Client: The target is a site-specific recombinase from Rhodobacterales.

Target sequence: MANATRRDYRKCADFLRPISDAPVSAIDRPLVAGIHDKAASKIGWRRANMVRTFLSQVCRYAIPKGLIDQDFAAGVIPKPNPKDRPYANRPWTVEERAAVLDRAPPHIRIAIALIMNTGLDPSDALRLTRRQIDNNTNWAVRGKTGHEVAIPIGHSLQQALDDAPSHDAVTILANSSGQPWTYNGISTVWHRFKKKLEAEGVLQTGLTLKGLHHTVATTLREAGLEERQIADLLGQKTPSMARHYSRSANLADHNRITMETLERENERRSKVVKPFKKTVET

Starting binder: MSEIQEIAARVQRRFEERIEEADSPEERRRLERALRQFSEEMAEAGDDPDDDDFFGALAAAALGVSPDGYINAAEVLNLLDDVLDEDDQ

The predicted pose of the binder on its target:
Amino acid sequence: MANATRRDYRKCADFLRPISDAPVSAIDRPLVAGIHDKAASKIGWRRANMVRTFLSQVCRYAIPKGLIDQDFAAGVIPKPNPKDRPYANRPWTVEERAAVLDRAPPHIRIAIALIMNTGLDPSDALRLTRRQIDNNTNWAVRGKTGHEVAIPIGHSLQQALDDAPSHDAVTILANSSGQPWTYNGISTVWHRFKKKLEAEGVLQTGLTLKGLHHTVATTLREAGLEERQIADLLGQKTPSMARHYSRSANLADHNRITMETLERENERRSKVVKPFKKTVET
Amino acid sequence: MSEIQEIAARVQRRFEERIEEADSPEERRRLERALRQFSEEMAEAGDDPDDDDFFGALAAAALGVSPDGYINAAEVLNLLDDVLDEDDQ
Repeated sequence: MANATRRDYRKCADFLRPISDAPVSAIDRPLVAGIHDKAASKIGWRRANMVRTFLSQVCRYAIPKGLIDQDFAAGVIPKPNPKDRPYANRPWTVEERAAVLDRAPPHIRIAIALIMNTGLDPSDALRLTRRQIDNNTNWAVRGKTGHEVAIPIGHSLQQALDDAPSHDAVTILANSSGQPWTYNGISTVWHRFKKKLEAEGVLQTGLTLKGLHHTVATTLREAGLEERQIADLLGQKTPSMARHYSRSANLADHNRITMETLERENERRSKVVKPFKKTVET
Repeated sequence: MSEIQEIAARVQRRFEERIEEADSPEERRRLERALRQFSEEMAEAGDDPDDDDFFGALAAAALGVSPDGYINAAEVLNLLDDVLDEDDQ
């Protein structure tokens, strides 16, 4: 059984247990509203609405028994889905990627381009060094699991590298002072930059560098690649991977094909996106 | 079969087990009423029940086991806990 539903139902059951033997005649609208608000605070809006439904049904069954005279939950407004609040680390849209790349300061732009065209986690991207490039077309990068990952440099990434500010740091990425980024350092600059774009109405909330990393997997999945191919690019371990990609050269060749697909899909999706327009409110 | 339908089927099976184990005619009748009310609410939900349908049915079961004047949800919630612990490895 799927763990998400079981977890939700368990949390609702645990929340309901303190009132599980209460007199029905004690139910009134202030009590239902209070329980609903407490549930939203403690276990979230969706589970709070499940709790509200439980209480509503208790009321409906109690009315014919003469224990109460109305459904006190009926006047309690369900908590809305926070659809306008982005979930953590959500994938970026094509429009968001284009807007950020068009407007980013150069030292941020190249970091975005690197993650977008390699699928590296932000921390791994910041640590990527020039020495990890073999003949300027292949990389050997250690993933979180300690495995070497060969990530080819495609045309779009090579163009971004050629256009990037020069610097003397050992890492591919450097800040405006010519020093390797720390994660906190790039996060601070990224946060300030994105808040500026949000205030200008150019960007919606919820963009993170981790979400950009997830965008690569999402793009490939939507293009029809199998989970094994995506895991190979991202340096994720699978049982069949241990048997088939024992050498970095084989992984590099496989990942080259995958990266060509990613590059093609990014270009195709850019062509179907309507031009970004400023909207003047009246 | 949806995940919610699968959980509901396990709840029904647990009620059936407790009915078979009932110590008195009164306990058996109470459990039979709870199972019937739960099953009727799940049937009204149709082929694609959602979370609200399930918790509505769960409440109906709780009132089915109730002595007069009380929410008797503890028994139903304990039964749900047992279902949720099945195959939880």

Consultant: Every structure and outcome here is a computed prediction, and none rests on measurement.

Client: How would binding shift with N72->G + N78->D? Binder N72, in a loop, grazes target S20, and N78, in helix 4, hydrogen-bonds to target R17.

Consultant: It is predicted to strengthen greatly, and this variant becomes the baseline. G72 makes a backbone-to-backbone hydrogen bond with target S20, and D78 forms a salt bridge with target R17. Glycine's flexibility may let the loop settle against the target, and aspartate complements arginine's charge, but neither substitution can be credited alone.

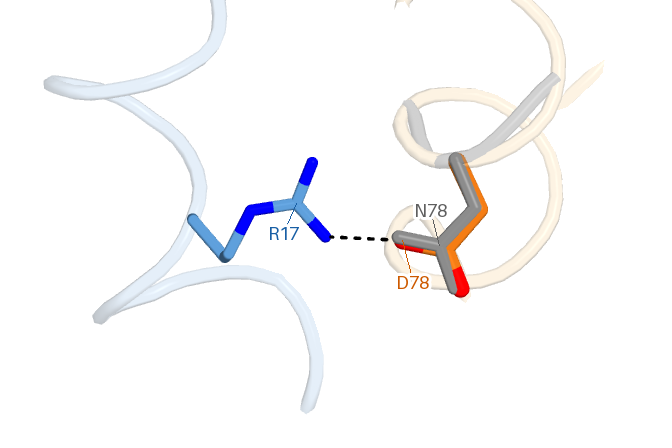
Binder N78->D beside target R17, with the old side chain gray, the new one orange and the target blue. Dashes in these pictures mark polar contacts in a single prediction; the text goes by what most predictions agree on, which may be fewer bonds.

Client: Is A73->Q + D85->E likely to make the binder stickier? In helix 4, A73 rests on target S20 and F54 and shares a backbone hydrogen bond with S20. D85 pairs with target R10.

Consultant: No, it is predicted to be far less sticky. Q73 only brushes target S20, and E85 loses the salt bridge. Glutamine is probably too large for alanine's niche, and glutamate may put the same charge in a less useful place.

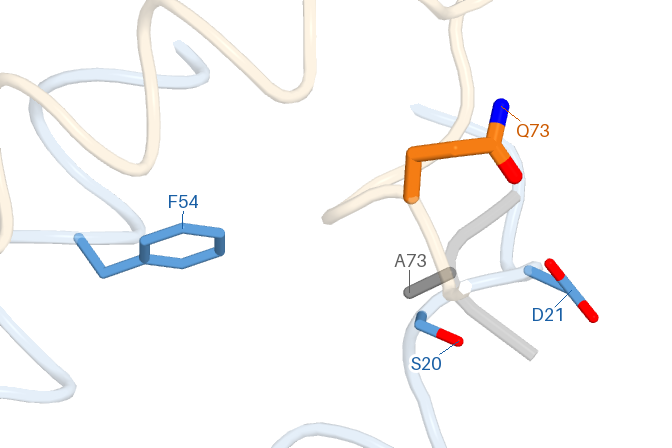
Binder A73->Q with target S20, D21 and F54.

Client: Characterise the outcome of Q37->S + A74->T. Binder Q37, in helix 2, lies against target Y61, while A74, in helix 4, skims target R17, S20 and D21.

Consultant: Predicted binding is about unchanged, so the baseline stays. S37 has no lasting contact, while T74 hydrogen-bonds to target S20 and D21. The gain may offset the loss, or both may matter little.

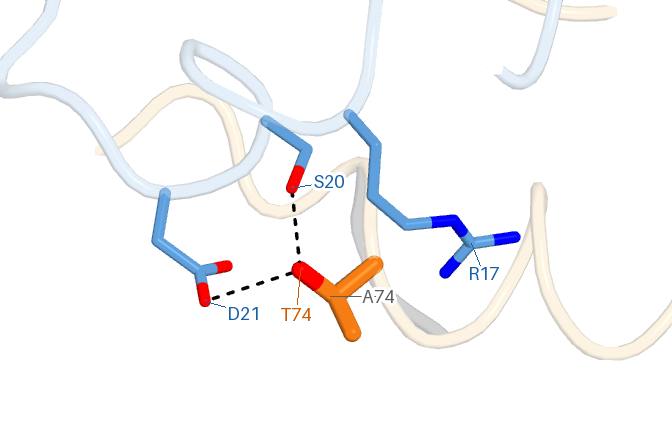
Binder A74->T with target R17, S20 and D21.

Client: Is it true that Q37->A + A60->F would leave binding unaffected? Binder Q37 and A60, the latter in helix 3, both touch target Y61.

Consultant: No, binding is expected to drop. A37 loses its contact, F60 lies against target Q57 instead, and binder E41 loses its hydrogen bonds to target Q57 and Y61. The ring plausibly crowds this patch, though its effect is not isolated.

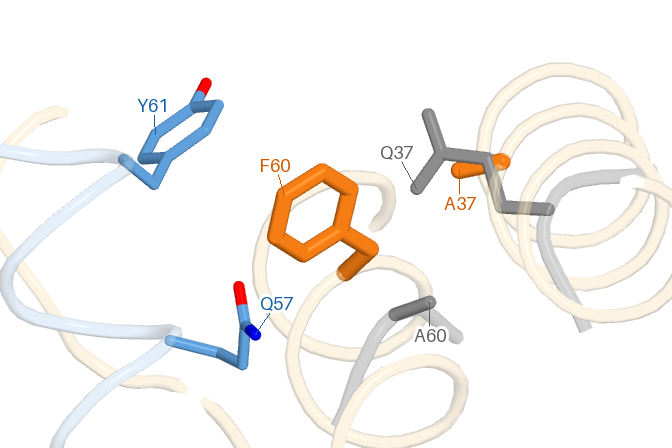
Binder Q37->A + A60->F with target Q57 and Y61.

Client: Is binding preserved, improved or reduced after D47->W + D85->S? Binder D47, in a loop, has no stable target contact, and D85 has its salt bridge to target R10.

Consultant: Predicted binding is sharply reduced. The binder cannot be placed reliably on the target, so no contacts explain the result. Serine cannot keep the charge pair, and tryptophan might disturb the loop, but both explanations are conjecture.

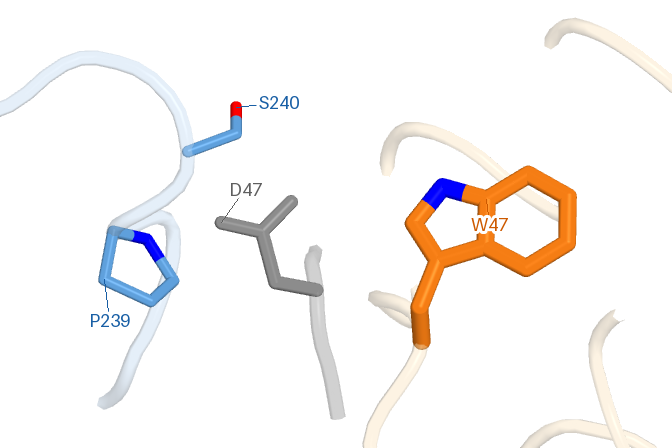
Binder D47->W, overlaid on the baseline pose, with target P239 and S240.

Client: How would binding shift with D47->N + A74->R? Binder D47 lacks a steady partner, and A74 only skims target R17, S20 and D21.

Consultant: It is predicted to hardly shift, and the baseline stays. N47 also finds no partner, while R74 leans on target D21 and forms a salt bridge with it. Such a pair may gain little over leaving both charges in water.

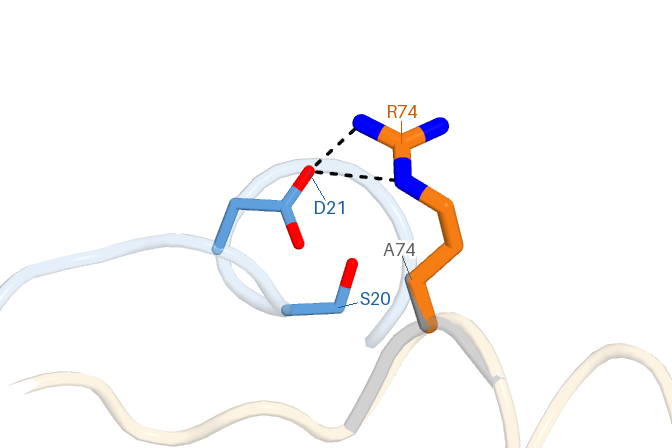
Binder A74->R with target S20 and D21.

Client: Would F54->Y + L77->N make the binder stickier? The binder's F54, in helix 3, touches target Y9, and L77, in helix 4, nestles against target A13, L16 and R17.

Consultant: No, the prediction is far less sticky. Y54 still touches target Y9, but N77 trades leucine's packing for a hydrogen bond to target S20, and binder A73 loses its backbone bond there. Putting a polar amide on a largely nonpolar patch seems the likelier cause, although the tyrosine may contribute.

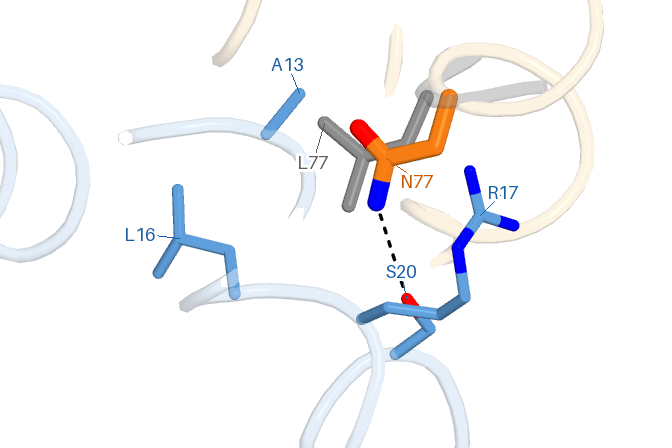
Binder L77->N with target A13, L16, R17 and S20.

Client: Characterise the outcome of L84->W + E86->Q, both in helix 4. Binder L84 lies across target R6, Y9 and R10, and L84 and E86 each have a backbone hydrogen bond to target R6.

Consultant: Modelled binding is impaired. W84 covers the same residues, but both backbone bonds disappear, as does a salt bridge between binder D88 and target R6. The bulkier ring may push the binder's tail out of position.

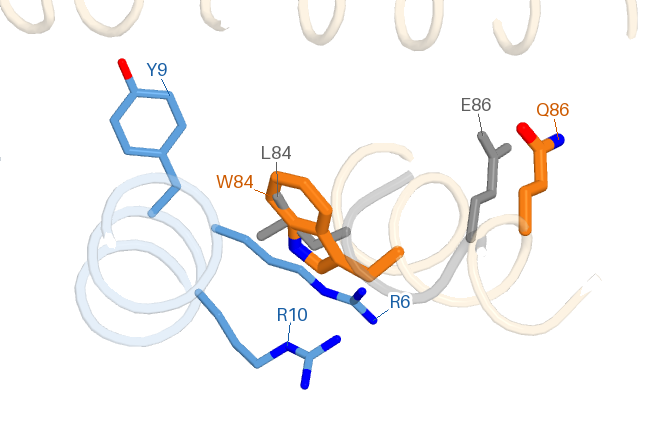
Binder L84->W + E86->Q with target R6, Y9 and R10.

Client: Would D51->E + Y70->F leave binding unaffected? Binder D51, in helix 3, touches target Y9 and M50, hydrogen-bonds to Y9 and pairs with target R46, though it sits near the target's negative D8. Loop residue Y70 rests on target A22 and P23.

Consultant: No, predicted binding drops steeply. E51 keeps the packing but loses the hydrogen bond and salt bridge, and F70 retains only target P23. Both substitutions look conservative, yet an extra methylene may be enough to carry a carboxylate past its partners.

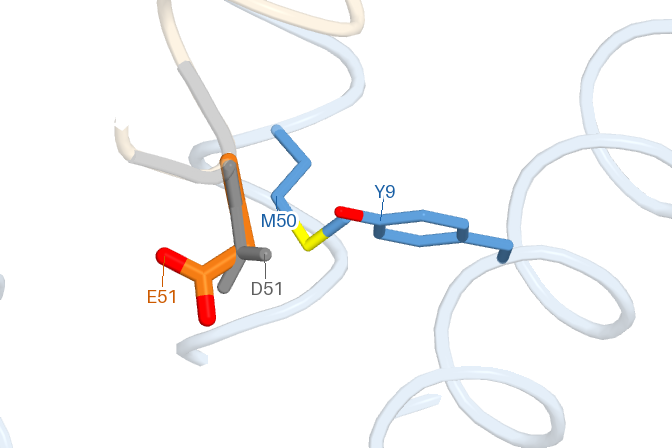
Binder D51->E with target Y9 and M50.

Client: Is binding preserved, improved or reduced with G56->S + L58->M? In helix 3, G56 brushes target T53 and Q57, and L58 touches the target's F54.

Consultant: It is predicted to be preserved, with no change of baseline. S56 rests against target Q57, and M58 keeps leucine's contact. A small residue stays small and a hydrophobic one stays hydrophobic, which probably explains the tolerance.

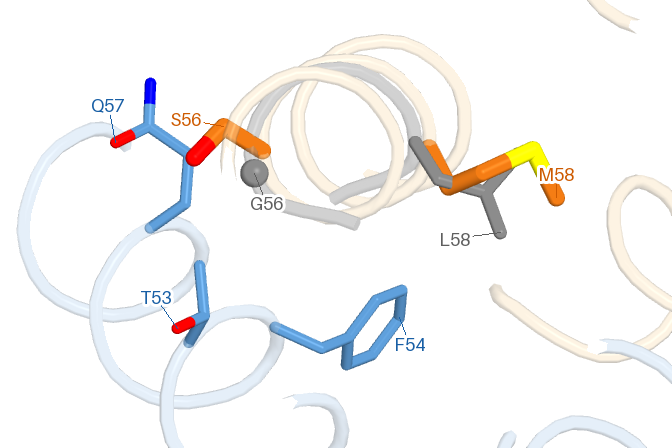
Binder G56->S + L58->M with target T53, F54 and Q57.

Client: How would binding shift with A62->K + E86->N? Binder A62, in helix 3, just reaches target F54, and E86 has its backbone bond to target R6.

Consultant: It is expected to weaken greatly. K62 presses against target F54 and V58, N86 has no steady contact, and binder L63 loses touch with target V58. Binder Q37 and E41 also lose contacts. A long, charged side chain on this hydrophobic surface probably costs hydration and displaces its neighbours.

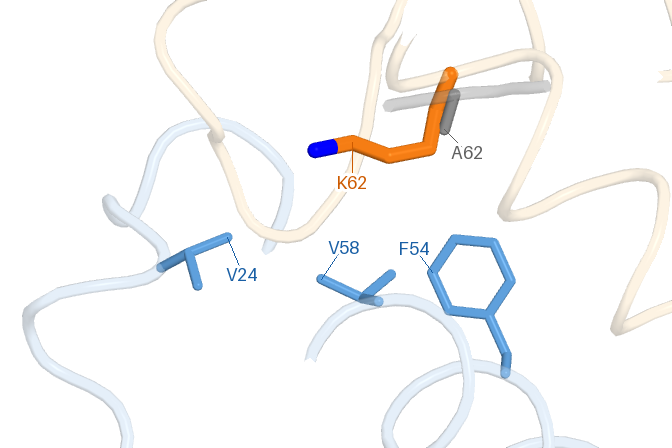
Binder A62->K with target V24, F54 and V58.

Client: Is L63->M + A74->S likely to make the binder stickier? Binder L63, in helix 3, touches target V58 and Y61 and has a backbone hydrogen bond to target K65. A74 still only skims target R17, S20 and D21.

Consultant: Yes, it is predicted to be stickier, and this variant becomes the baseline. M63 keeps those contacts and also reaches target A62, while S74 hydrogen-bonds to target D21 through backbone and side chain. Flexible methionine may fit the surface more fully. Serine may help too, although earlier variants that bonded to D21 bring no net gain.

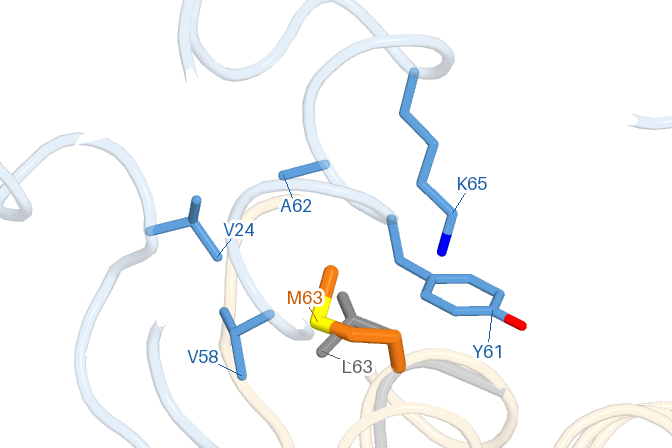
Binder L63->M with target V24, V58, Y61, A62 and K65.

Client: Against that baseline, characterise Q37->F + D78->Y. Binder Q37 touches target Y61, and D78 has its salt bridge to target R17.

Consultant: Computed binding is essentially unchanged, so neither is kept. F37 still touches target Y61, Y78 lies along target R17, and binder S74 loses its side-chain bond to target D21. Aromatic packing may substitute for the charge pair, or that pair may contribute little.

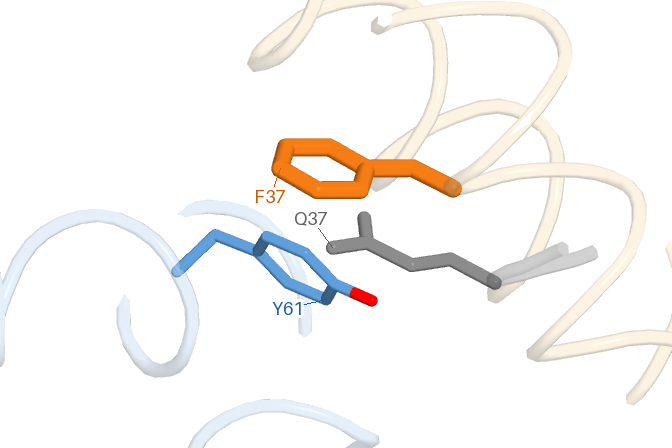
Binder Q37->F with target Y61.

Client: Is it true that D52->Q + A60->I would leave binding unaffected? In helix 3, D52 touches and hydrogen-bonds to target T53, and A60 sits against target Y61.

Consultant: No, binding is predicted to drop. Q52 keeps its bond and also reaches target N49, and I60 touches target Q57 and Y61. However, binder E41 loses its hydrogen bonds to those two, and M63 loses target A62. The variant with F60 loses the same E41 bonds, which suggests that bulk at position 60 is disruptive, though neither variant isolates it.

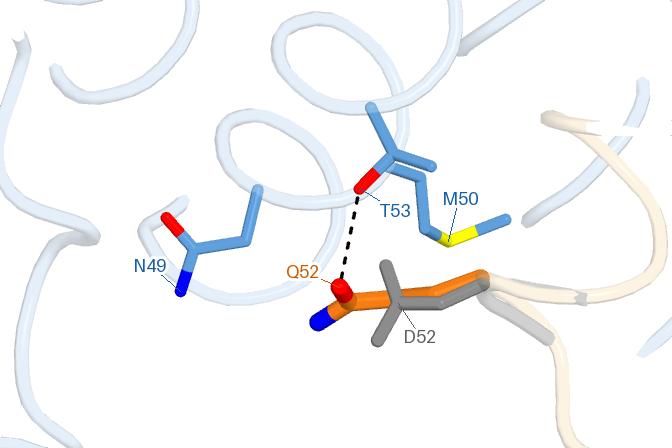
Binder D52->Q with target N49, M50 and T53.

Client: Is binding preserved, improved or reduced following E44->I + F55->Y? Binder E44, in helix 2, has no steady partner, and F55, in helix 3, sits among target Y9, C12, L16 and M50.

Consultant: It is preserved in the prediction, and the baseline stands. I44 only grazes target P239, A242 and R243. Y55 keeps the ring's contacts, adds target F54, and hydrogen-bonds to the backbone of target Y9 and A13. Those bonds may merely repay the cost of burying a hydroxyl.

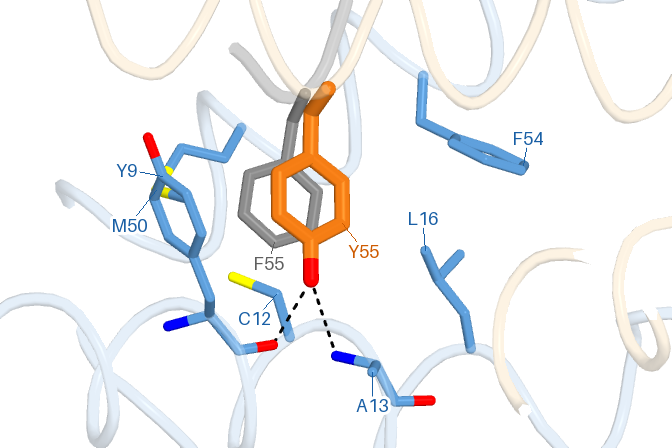
Binder F55->Y with target Y9, C12, A13, L16, M50 and F54.

Client: Which design comes out best overall?

Consultant: The one carrying N72->G + N78->D + L63->M + A74->S. It is predicted to bind far better than the starting binder, and its interface is modelled with confidence.

Final binder: MSEIQEIAARVQRRFEERIEEADSPEERRRLERALRQFSEEMAEAGDDPDDDDFFGALAAAAMGVSPDGYIGASEVLDLLDDVLDEDDQ

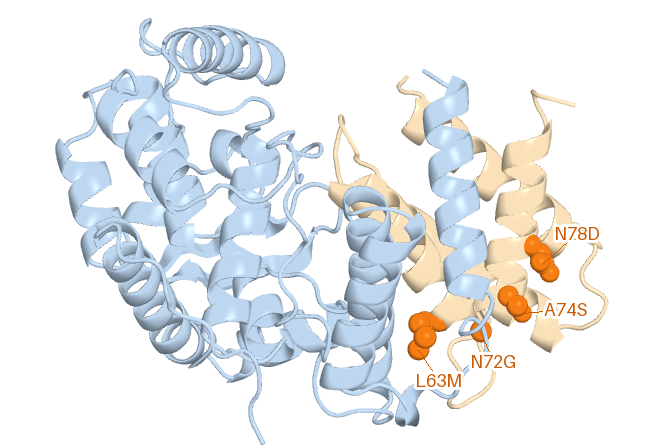
The whole final complex, with the target pale blue, the binder pale orange and the side chains that differ from the start as orange spheres.

Client: What does this target want from a binder?

Consultant: The predictions favor a hydrophobic centre built from helices 3 and 4. That means an aromatic ring at binder position 55, leucine or methionine at 58, methionine at 63 against target V58, Y61 and A62, and leucines at 77 and 84. Alongside it, the backbone of binder G69, I71, G72 and A73 hydrogen-bonds to target V24, A22 and S20.

Around that centre, they favor aspartate at binder 51, facing target R46 and Y9, and at 85, facing target R10. Variants with glutamate at either fare much worse. Binder position 78 accepts aspartate or tyrosine against target R17, and 74 accepts several polar residues, with serine in the best design.

They disfavor bulk at binder alanines 60, 62 and 73, tryptophan at 84, and polar or charged side chains on the hydrophobic patches facing 62 and 77. Because the substitutions come in pairs, each single-position preference is an inference. Overall, the predictions favor additions that leave the existing hydrogen bonds and packing largely in place.